A lysine on a target helix, held between aspartates from the antibody's light chain, is the most distinctive residue of this site. The target is the peptidase S59 domain of the nuclear pore complex protein Nup98-Nup96 from Dictyostelium discoideum, and the binder is an antibody Fv.

Target sequence: RDGYQCVPSIKELSKKTDKELSSVQGFTISRDGCGSIYFPGSTNLVALDLDDIVDIEPREVSVYKDEETKPEIGYGLNRDAVVTLENCWPKNKNGEVVKEDGTILDKYENALKKVSAKSDCGFVSYSRSNGTWVFTVKHF

Starting design: VH: QVQLQESGPGLVKPSQTLSLTCSFSGFSFRSVGQIVGWIRQPSGKGLEWLAHISAKNAKHYNPSLKSRLTISKDTSKNQVSLKITSVTAADTAVYFCARDSSGTGVFDSWGQGTLVTVSS VL: DIQMTQSTSSLSASVGDRVTITCRASQSIGYDLNWYQQKPGKAVKLLIYWADRLESGVPSRFSGSGSGTDYTLTISSLQQEDFATYFCQQDTSLPSTFGQGTKLEIK

This is the structural model for those sequences.
């Protein structure tokens, strides 16, 4: 799990019984430089292969790669979460990242709000200082 | 290379259900924000947005077609489908599927379209 | 619903001409305005997004401008491959809506 981290850590999780793993509080999985997923409240991690389920990439996140393996809503990691994506910037005509505050970032933030509405997600914030986009999902 | 291809019945009788499939390649349709939508064009007329579905299964429909539309996806097959119930001659059109890669309402890739004729 | 109007349905021009195509929204749409090119038998092609930003791979002779309710697509020096139908689209609110199209024909 290169560059991935959990709270509680993998070491802490490995010490838990199945009963304790069925109710992990505040589970968070992150990837350095890309983002994180925070699962509020209790999460059942029993028999989950996190490396197979969770994929956090630059500017994108996937939980359950395959619809066939995705549990019903509310089970496993197919539940409400707070997603944080880092380094979300628009690009200019030459493919270069634009970080300068102005009209292009106005358009980009408007676009992120539209993305949230169209995905039935909750827009939380966009930071123009570091390109951090935060949104909520009801499930994956 | 992103590609989208529509397939449909060609000819449908009035009152039947029109079923369309969009098969795509060159992207995995998994990222939050990705959208595939359906747009149609009657002969010699403008474009009409019908529906779209996000990679996270959020769905939106053009209210002018009321509850006649059903959009769905099969991520494992890289397919998005649209059904239109109770068709009439007014549903005769070229049907396009298109990708909005960022979810901003910008359709950056389109299929070539498939003609569906509703005729008794 | 937001109505998009392209007042000119057909426009005749010659290679090398400067061509302007207009689009008007029934209410303010800010910069949620895109331009598309359609040729018979070919996939529709995105040209301009967010009112004035050129899509990757689109020639620089295409440009967009406008704000609020009035928008233009400009082709600075018309080429033979530019004879097509051009559509504007708003996406400030659903349903997303398109103009009726402007067909650019050889003079």
């Amino acid at each position: 799990r290169d560059g991935y981290q959990c709270v509680p850590s993998i070491k802490e999780l490995s010490k838990k019984t199945d009963k304790e793993l069925s109710s992990v509080q505040g589970f968070t999985i992150s990837r350095d430089g890309c983002g994180s997923i925070y699962f509020p409240g209790s999460t059942n991690l029993v028999a989950l292969d996190l490396d197979d389920i969770v994929d956090i990439e630059p500017r994108e996140v996937s939980v359950y790669k395959d619809e066939e393996t995705k549990p019903e809503i509310g089970y496993g990691l197919n539940r409400d979460a707070v997603v944080t994506l880092e380094n979300c910037w628009p690009k200019n005509k030459n493919g270069e990242v634009v970080k300068e505050d102005g009209t292009i970032l106005d358009k980009y933030e408007n676009a992120l709000k539209k993305v949230s509405a169209k995905s039935d997600c909750g827009f939380v914030s966009y930071s123009r200082s570091n390109g951090t986009w935060v949104f909520t999902v009801k499930h994956f | 290379q992103v590609q989208l291809q529509e397939s449909g019945p060609g000819l449908v009788k009035p009152s039947q259900t029109l079923s369309l499939t969009c098969s795509f390649s060159g992207f995995s349709f998994r990222s939050v924000g990705q959208i595939v939508g359906w747009i149609r064009q009657p002969s010699g007329k403008g474009l009409e947005w019908l529906a779209h579905i996000s990679a996270k299964n959020a769905k939106h429909y053009n209210p002018s077609l009321k509850s006649r539309l059903t959009i769905s996806k099969d991520t494992s097959k890289n397919q998005v489908s649209l059904k239109i119930t109770s068709v009439t001659a007014a549903d005769t059109a070229v049907y396009f599927c298109a990708r909005d890669s960022s979810g901003t309402g910008v359709f950056d890739s389109w299929g070539q379209g498939t003609l569906v004729t509703v005729s008794s | 619903d937001i109505q998009m109007t392209q007042s000119t349905s057909s426009l005749s021009a010659s290679v090398g001409d400067r061509v302007t195509i207009t689009c008007r929204a029934s209410q303010s749409i800010g910069y949620d305005l895109n331009w598309y090119q359609q040729k018979p038998g070919k996939a529709v092609k995105l040209l301009i997004y967010w009112a004035d930003r050129l899509e990757s791979g689109v020639p620089s002779r295409f440009s967009g401008s406008g704000s609020g309710t009035d928008y233009t697509l400009t082709i600075s020096s018309l080429q033979q491959e530019d004879f097509a139908t051009y559509f504007c689209q708003q996406d400030t609110s659903l349903p997303s809506t398109f103009g009726q199209g402007t067909k650019l024909e050889i003079k």

All structures and outcomes here are computed from models of the interface, not measured. Numbering runs sequentially along each chain and follows no antibody scheme. Binder residues are marked heavy or light; all others belong to the target.

## Design 1

Heavy p.Ala58Ser replaces a residue resting against Ser119 and Asp120, and light p.Asp52Trp removes a salt bridge to Lys107. The variant shows a large loss of predicted affinity. Its pose is too uncertain to assign contacts. Trading a complementary charge for a bulky ring is a plausible cause, although neither substitution is tested alone.

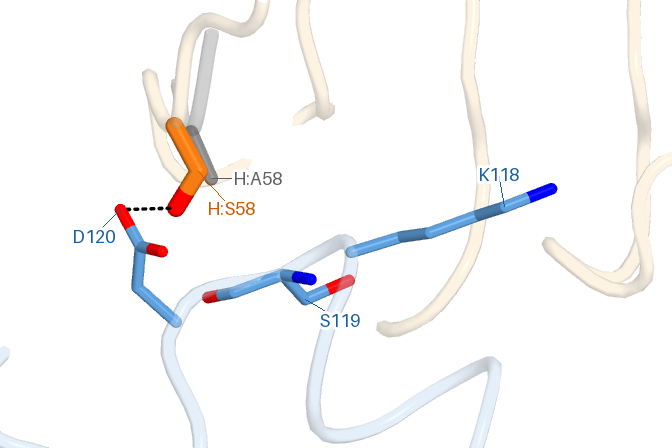
Heavy p.Ala58Ser, with the old side chain gray, the new one orange, and target Lys118, Ser119 and Asp120 blue. In every panel, a dashed line is a polar contact in that particular model; the text counts only contacts that most of the models share.

## Design 2

Heavy p.Lys59His alters a residue with no stable target contact, while light p.Asp91Gln neutralizes the salt-bridge partner of Lys114 and Lys118. The predicted affinity trails that of the running best. Light Gln91 only grazes those lysines and heavy His59 stays unengaged, so the lost charge pairing is the likely cost.

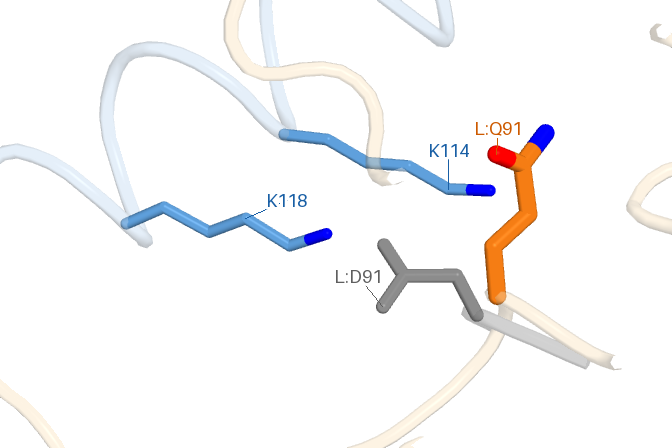
Light p.Asp91Gln with target Lys114 and Lys118.

## Design 3

Light p.Tyr31Glu and light p.Asp52Tyr replace, respectively, a ring lying against Lys107 and a salt bridge to it. The computed verdict is greatly reduced binding. No reliable pose emerges. As in design 1, an aromatic residue replaces light Asp52, suggesting that this carboxylate matters and that one at light position 31 cannot stand in for it.

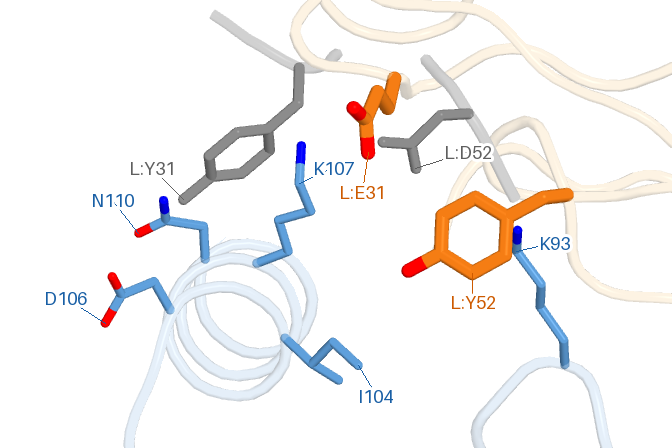
Light p.Tyr31Glu and p.Asp52Tyr with target Asp106, Lys107 and Asn110.

## Design 4

Heavy p.Ser31Ile replaces a hydrogen-bond partner of Glu60. Light p.Asp32Gln replaces a residue that hydrogen-bonds to Asn110 and forms a salt bridge with Lys114. Together they weaken predicted binding to the target. The complex cannot be modelled with confidence, so contacts do not show which substitution is responsible.

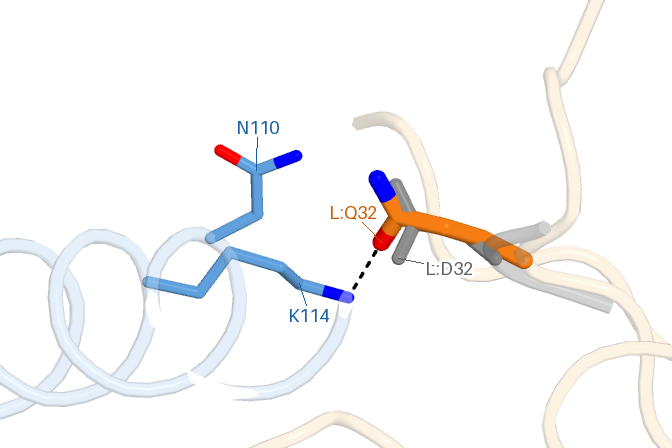
Light p.Asp32Gln with target Asn110 and Lys114.

## Design 5

Light p.Asp32Gln again removes the charge beside Lys114, now with heavy p.Lys56Arg, at a residue that brushes His139 and Phe140. The pair is predicted to render the binder less potent at binding the target. Heavy Arg56 hydrogen-bonds to the backbones of Ser119, Asp120 and His139, but light Gln32 retains only marginal contact with Lys114. The added bonds apparently fail to offset the lost salt bridge.

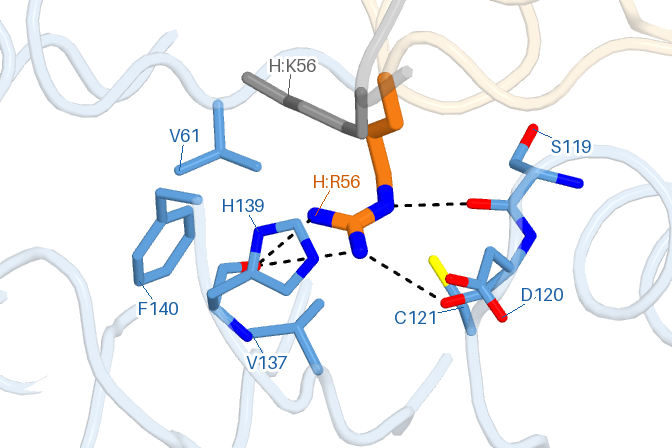
Heavy p.Lys56Arg with target Ser119, Asp120, Cys121, Val137 and His139.

## Design 6

Heavy p.Ser28Arg changes a residue with no lasting target contact, and heavy p.Ser102Ile changes one that skims Val115. In the model, the variant looks like a better binder than the running best, and both substitutions are carried forward. Heavy Arg28 remains unengaged, heavy Ile102 only brushes Arg59 and Val115, and heavy Lys56 now meets Cys121. These small changes do not clearly explain the gain.

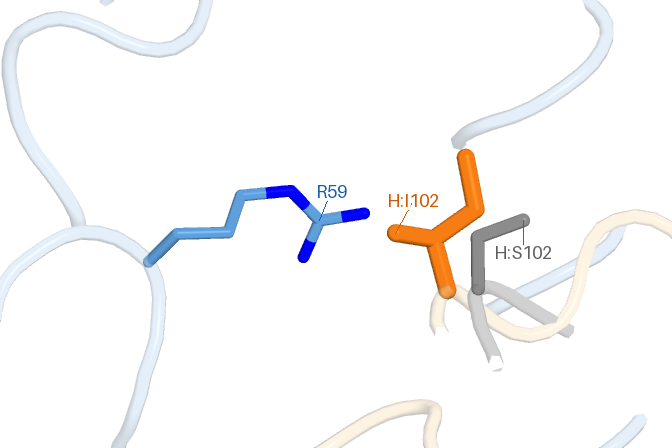
Heavy p.Ser102Ile with target Arg59.

## Design 7

Heavy p.Val32Tyr enlarges a residue seated against Val61 and Phe135, and light p.Leu54Asp changes one that just reaches Lys93. Predicted affinity is near parity, so the running best stands. Heavy Tyr32 extends to Ser119, Cys121 and Val137, and light Asp54 forms a salt bridge with Lys93. Losses elsewhere, including the hydrogen bond from heavy Ser31 to Glu60, may cancel these gains.

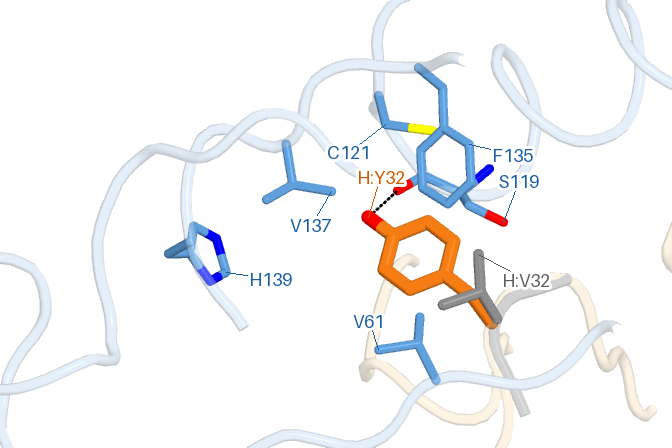
Heavy p.Val32Tyr with target Val61, Ser119, Cys121, Phe135 and Val137.

## Design 8

Heavy p.Ile102Val shortens a residue in glancing contact with Arg59 and Val115, and light p.Arg53Gln neutralizes one lying against Ile104. The predicted affinity roughly equals that of the running best, and neither is kept. Heavy Val102 still skims Val115 and light Gln53 still meets Ile104, suggesting that the arginine's charge contributes little.

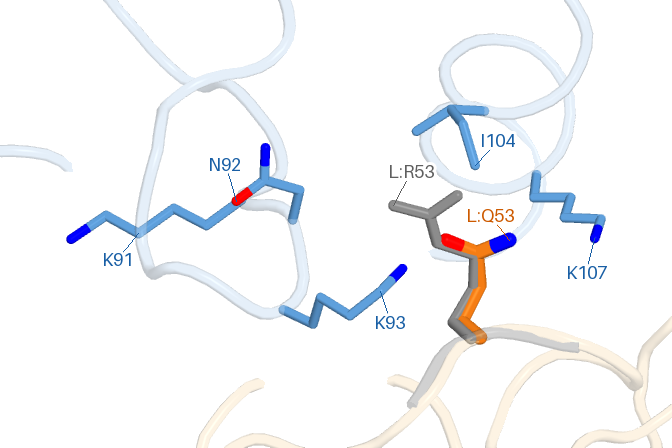
Light p.Arg53Gln with target Lys91, Ile104 and Lys107.

## Design 9

Heavy p.His60Gln removes a ring resting on Lys118, and light p.Arg53Phe replaces the arginine against Ile104. The computed verdict is slightly reduced binding. Light Phe53 contacts Ile104 and Lys107, but heavy Gln60 only grazes Ala117, and heavy His52 also leaves Lys118. Looser packing around that lysine may account for the decline.

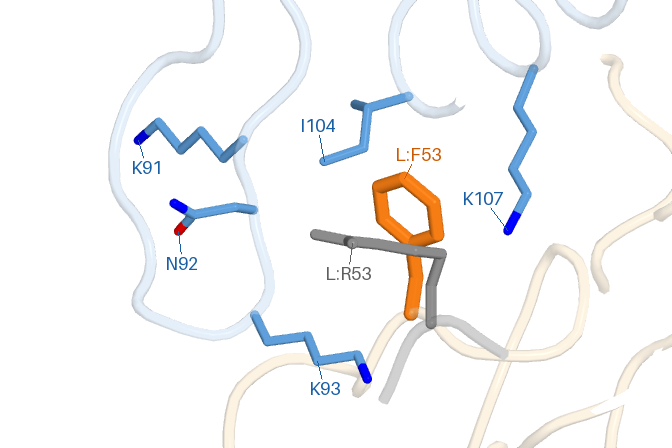
Light p.Arg53Phe with target Ile104 and Lys107.

## Design 10

Heavy p.Gly33Leu adds a side chain where glycine scarcely reaches Val115 and Ser119. Light p.Tyr31Phe removes the hydroxyl from a ring contacting Thr103 and Lys107. The pair greatly strengthens predicted binding and is carried forward. Heavy Leu33 settles against Val115, Trp133 and Phe135, the backbone of heavy Val32 hydrogen-bonds to Val61 and Ser119, and light Phe31 contacts Lys107 and Asn110. Covering the hydrophobic patch is a likely benefit, though the substitutions are not separated.

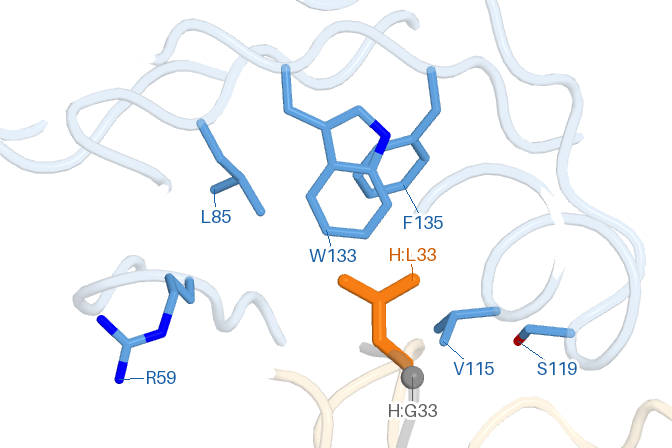
Heavy p.Gly33Leu with target Val115, Trp133 and Phe135.

## Design 11

Heavy p.Leu33Tyr changes the residue on that patch, and heavy p.His60Gln changes one that contacts Lys118 and hydrogen-bonds to Asp120. They are predicted to render the binder far less potent at binding the target. Heavy Tyr33 keeps Trp133 and bonds to the Arg59 backbone but leaves Val115 and Phe135, and neighboring backbone bonds disappear. Heavy Gln60 bonds to the Ala117 backbone. Since that glutamine accompanies only a slight loss in design 9, poor fit of the larger, more polar tyrosine seems the likelier cause.

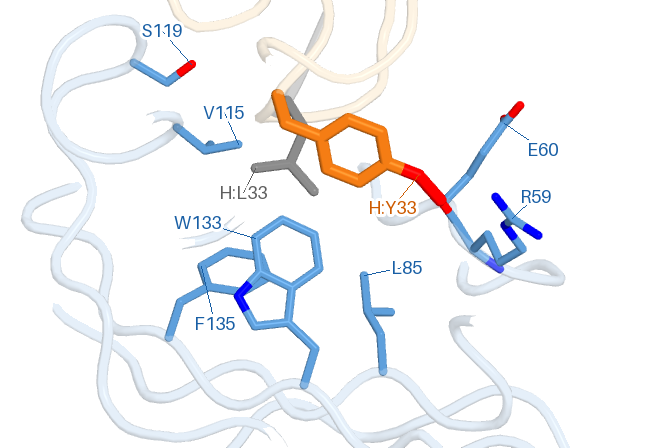
Heavy p.Leu33Tyr with target Arg59, Val115, Trp133 and Phe135.

## Design 12

Heavy p.Ser31Gly trims a residue that contacts Glu60 and bonds to the Val61 backbone. Heavy p.Gly105Ser changes one whose backbone bonds to Lys118. The modelled variant looks like a slightly better binder and becomes the running best. Heavy Ser105 adds a side-chain hydrogen bond to Lys118 and rests against Ala111 and Lys114. Heavy Gly31 makes little contact, but the backbones of heavy Val32 and heavy Leu33 now bond to Glu60. Either change could supply the gain.

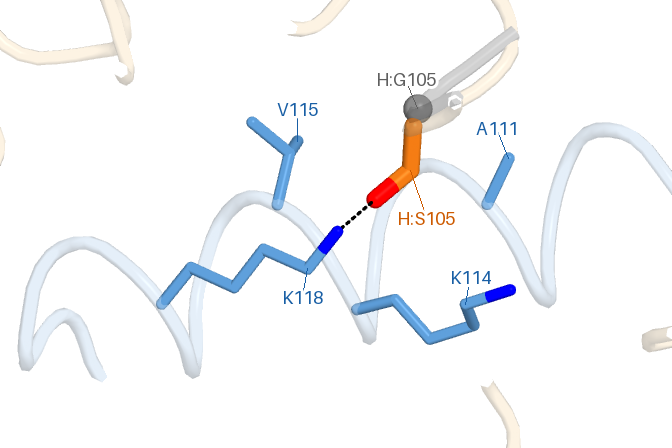
Heavy p.Gly105Ser with target Ala111, Lys114, Val115 and Lys118.

## Design 13

Heavy p.Gly31His replaces a glycine that skims Glu60, Val61 and Ser62, and light p.Arg53Trp replaces the arginine on Ile104. The result is approximate parity in predicted affinity, and neither is kept. Heavy His31 engages Glu60 and Val61, and light Trp53 covers Asn92 and Ile104. Loss of the neighboring heavy-chain backbone bonds to Glu60 may offset the added packing.

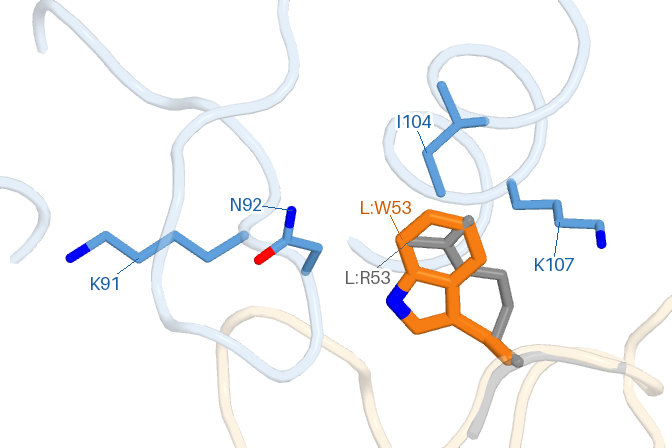
Light p.Arg53Trp with target Lys91, Asn92, Ile104 and Lys107.

## Design 14

Heavy p.Leu33Gly removes the side chain on Trp133 and Phe135, and light p.Phe31Asp replaces the ring against Lys107. The predicted affinity slightly trails that of the running best. Heavy Gly33 only brushes Val115 and Ser119, while light Asp31 contacts Lys107 without a salt bridge. Uncovering the hydrophobic patch probably contributes, although the contacts do not explain why this loss is so much smaller than the gain in design 10.

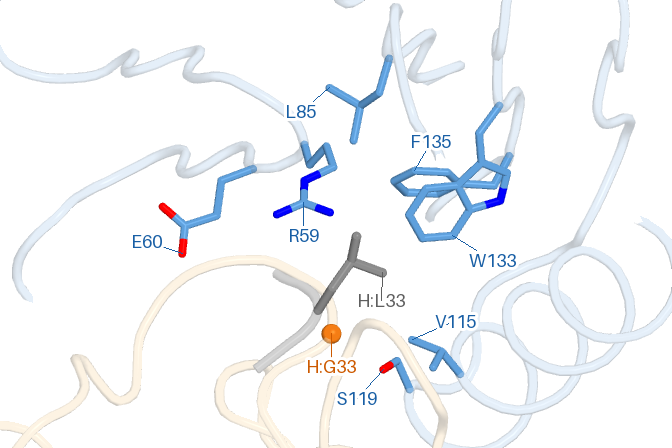
Heavy p.Leu33Gly with target Val115, Ser119, Trp133 and Phe135.

## Design 15

Heavy p.Arg30Thr shortens a residue touching Ser62. Heavy p.Lys56Asn shortens one that bonds to the Ser119 backbone and lies along Cys121, Val137, His139 and Phe140. The computed verdict is essentially unchanged binding, and the running best stands. Heavy Thr30 hydrogen-bonds to Ser62, while heavy Asn56 keeps only Ser119 and Phe140. New polar contacts may balance the lost packing.

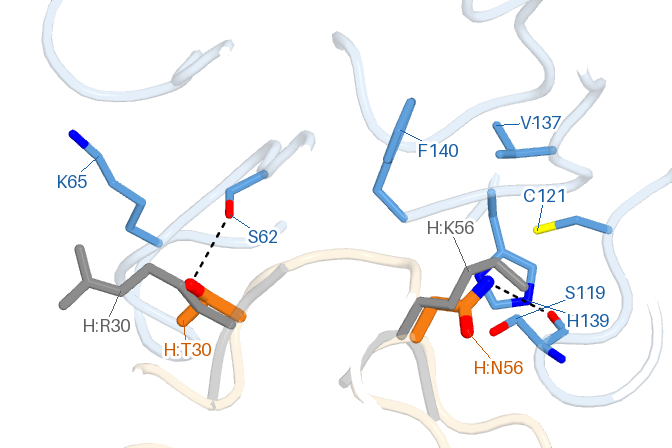
Heavy p.Lys56Asn and p.Arg30Thr with target Ser62, Lys65, Ser119 and Phe140.

## Design 16

Heavy p.Gln34Asn changes a residue that grazes Glu60, and heavy p.His52Asp changes one resting on Lys118. They leave predicted binding about the same and are not kept. Heavy Asn34 bonds to Glu60 through its backbone, while heavy Asp52 finds no stable partner despite its charge. The histidine contact may be dispensable, or the new bond may compensate.

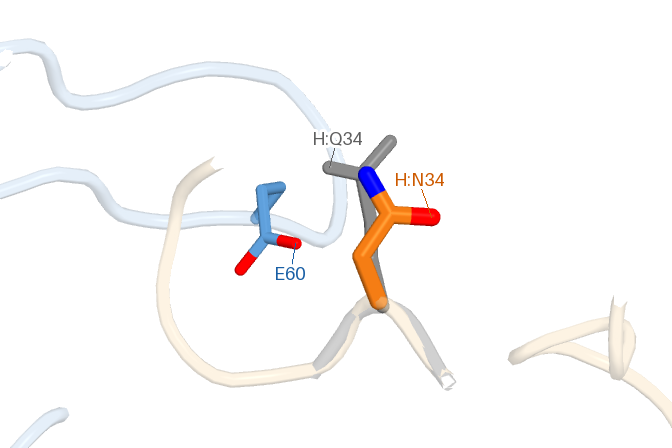
Heavy p.Gln34Asn with target Glu60.

## Design 17

Heavy p.Ser54Asp replaces a hydrogen-bond partner of Ser119, and light p.Trp50Tyr shrinks the ring spanning Lys107, Tyr108 and Ala111. In the model, the variant looks like a worse binder than the running best. Heavy Asp54 keeps the Ser119 bond, but light Tyr50 misses Tyr108, and heavy-chain backbone bonds to Glu60 and Ser119 are lost. Either the smaller ring or the added charge could be responsible.

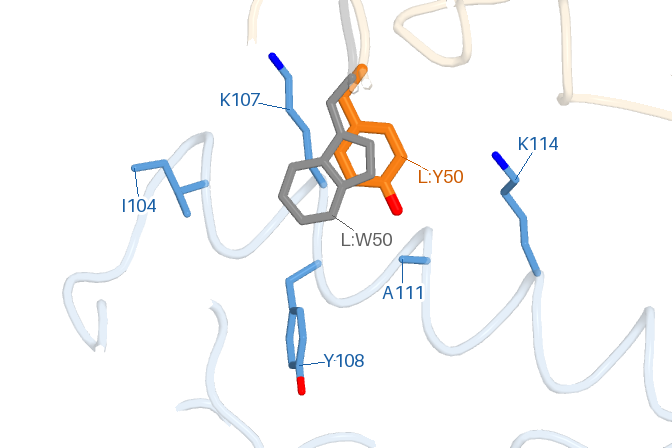
Light p.Trp50Tyr with target Lys107, Tyr108 and Ala111.

## Overall ranking and target preferences

Design 12 ranks best overall, with predicted binding far better than that of the start. It carries heavy p.Ser28Arg, p.Ser31Gly, p.Gly33Leu, p.Ser102Ile and p.Gly105Ser, together with light p.Tyr31Phe.

Final sequence: VH: QVQLQESGPGLVKPSQTLSLTCSFSGFRFRGVLQIVGWIRQPSGKGLEWLAHISAKNAKHYNPSLKSRLTISKDTSKNQVSLKITSVTAADTAVYFCARDSIGTSVFDSWGQGTLVTVSS VL: DIQMTQSTSSLSASVGDRVTITCRASQSIGFDLNWYQQKPGKAVKLLIYWADRLESGVPSRFSGSGSGTDYTLTISSLQQEDFATYFCQQDTSLPSTFGQGTKLEIK

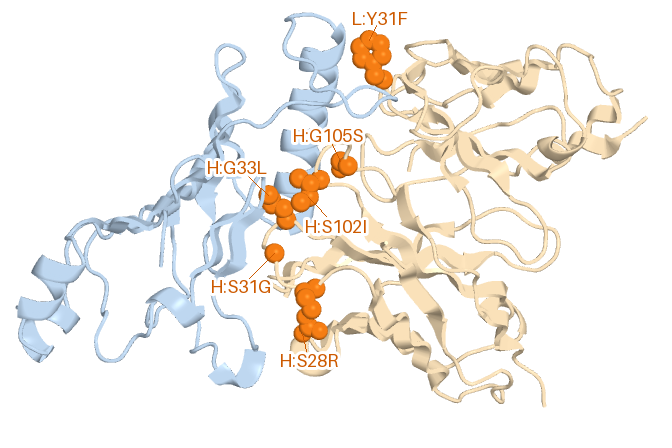
The final complex, with the target pale blue, the binder pale orange, and side chains that differ from the start as orange spheres.

Because every design pairs substitutions, preferences at single positions remain inferences. The predictions favor aspartates facing the target's helical lysines: light Asp52 at Lys107, light Asp32 at Lys114, and light Asp91 at Lys114 and Lys118. Along the same helix, they favor the broad ring of light Trp50, a small hydrogen-bonding side chain at heavy position 105, and heavy His60 against Lys118. On the hydrophobic patch at Trp133 and Phe135, they favor an aliphatic leucine at heavy position 33, with the adjoining backbone bonded to Glu60, Val61 and Ser119. Light position 53 appears tolerant of varied side chains that reach Ile104.

The predictions argue against neutralizing those light-chain aspartates, placing tyrosine or glycine at heavy position 33, or shrinking light Trp50. They show little benefit from new contacts that come at the expense of existing salt bridges or backbone hydrogen bonds.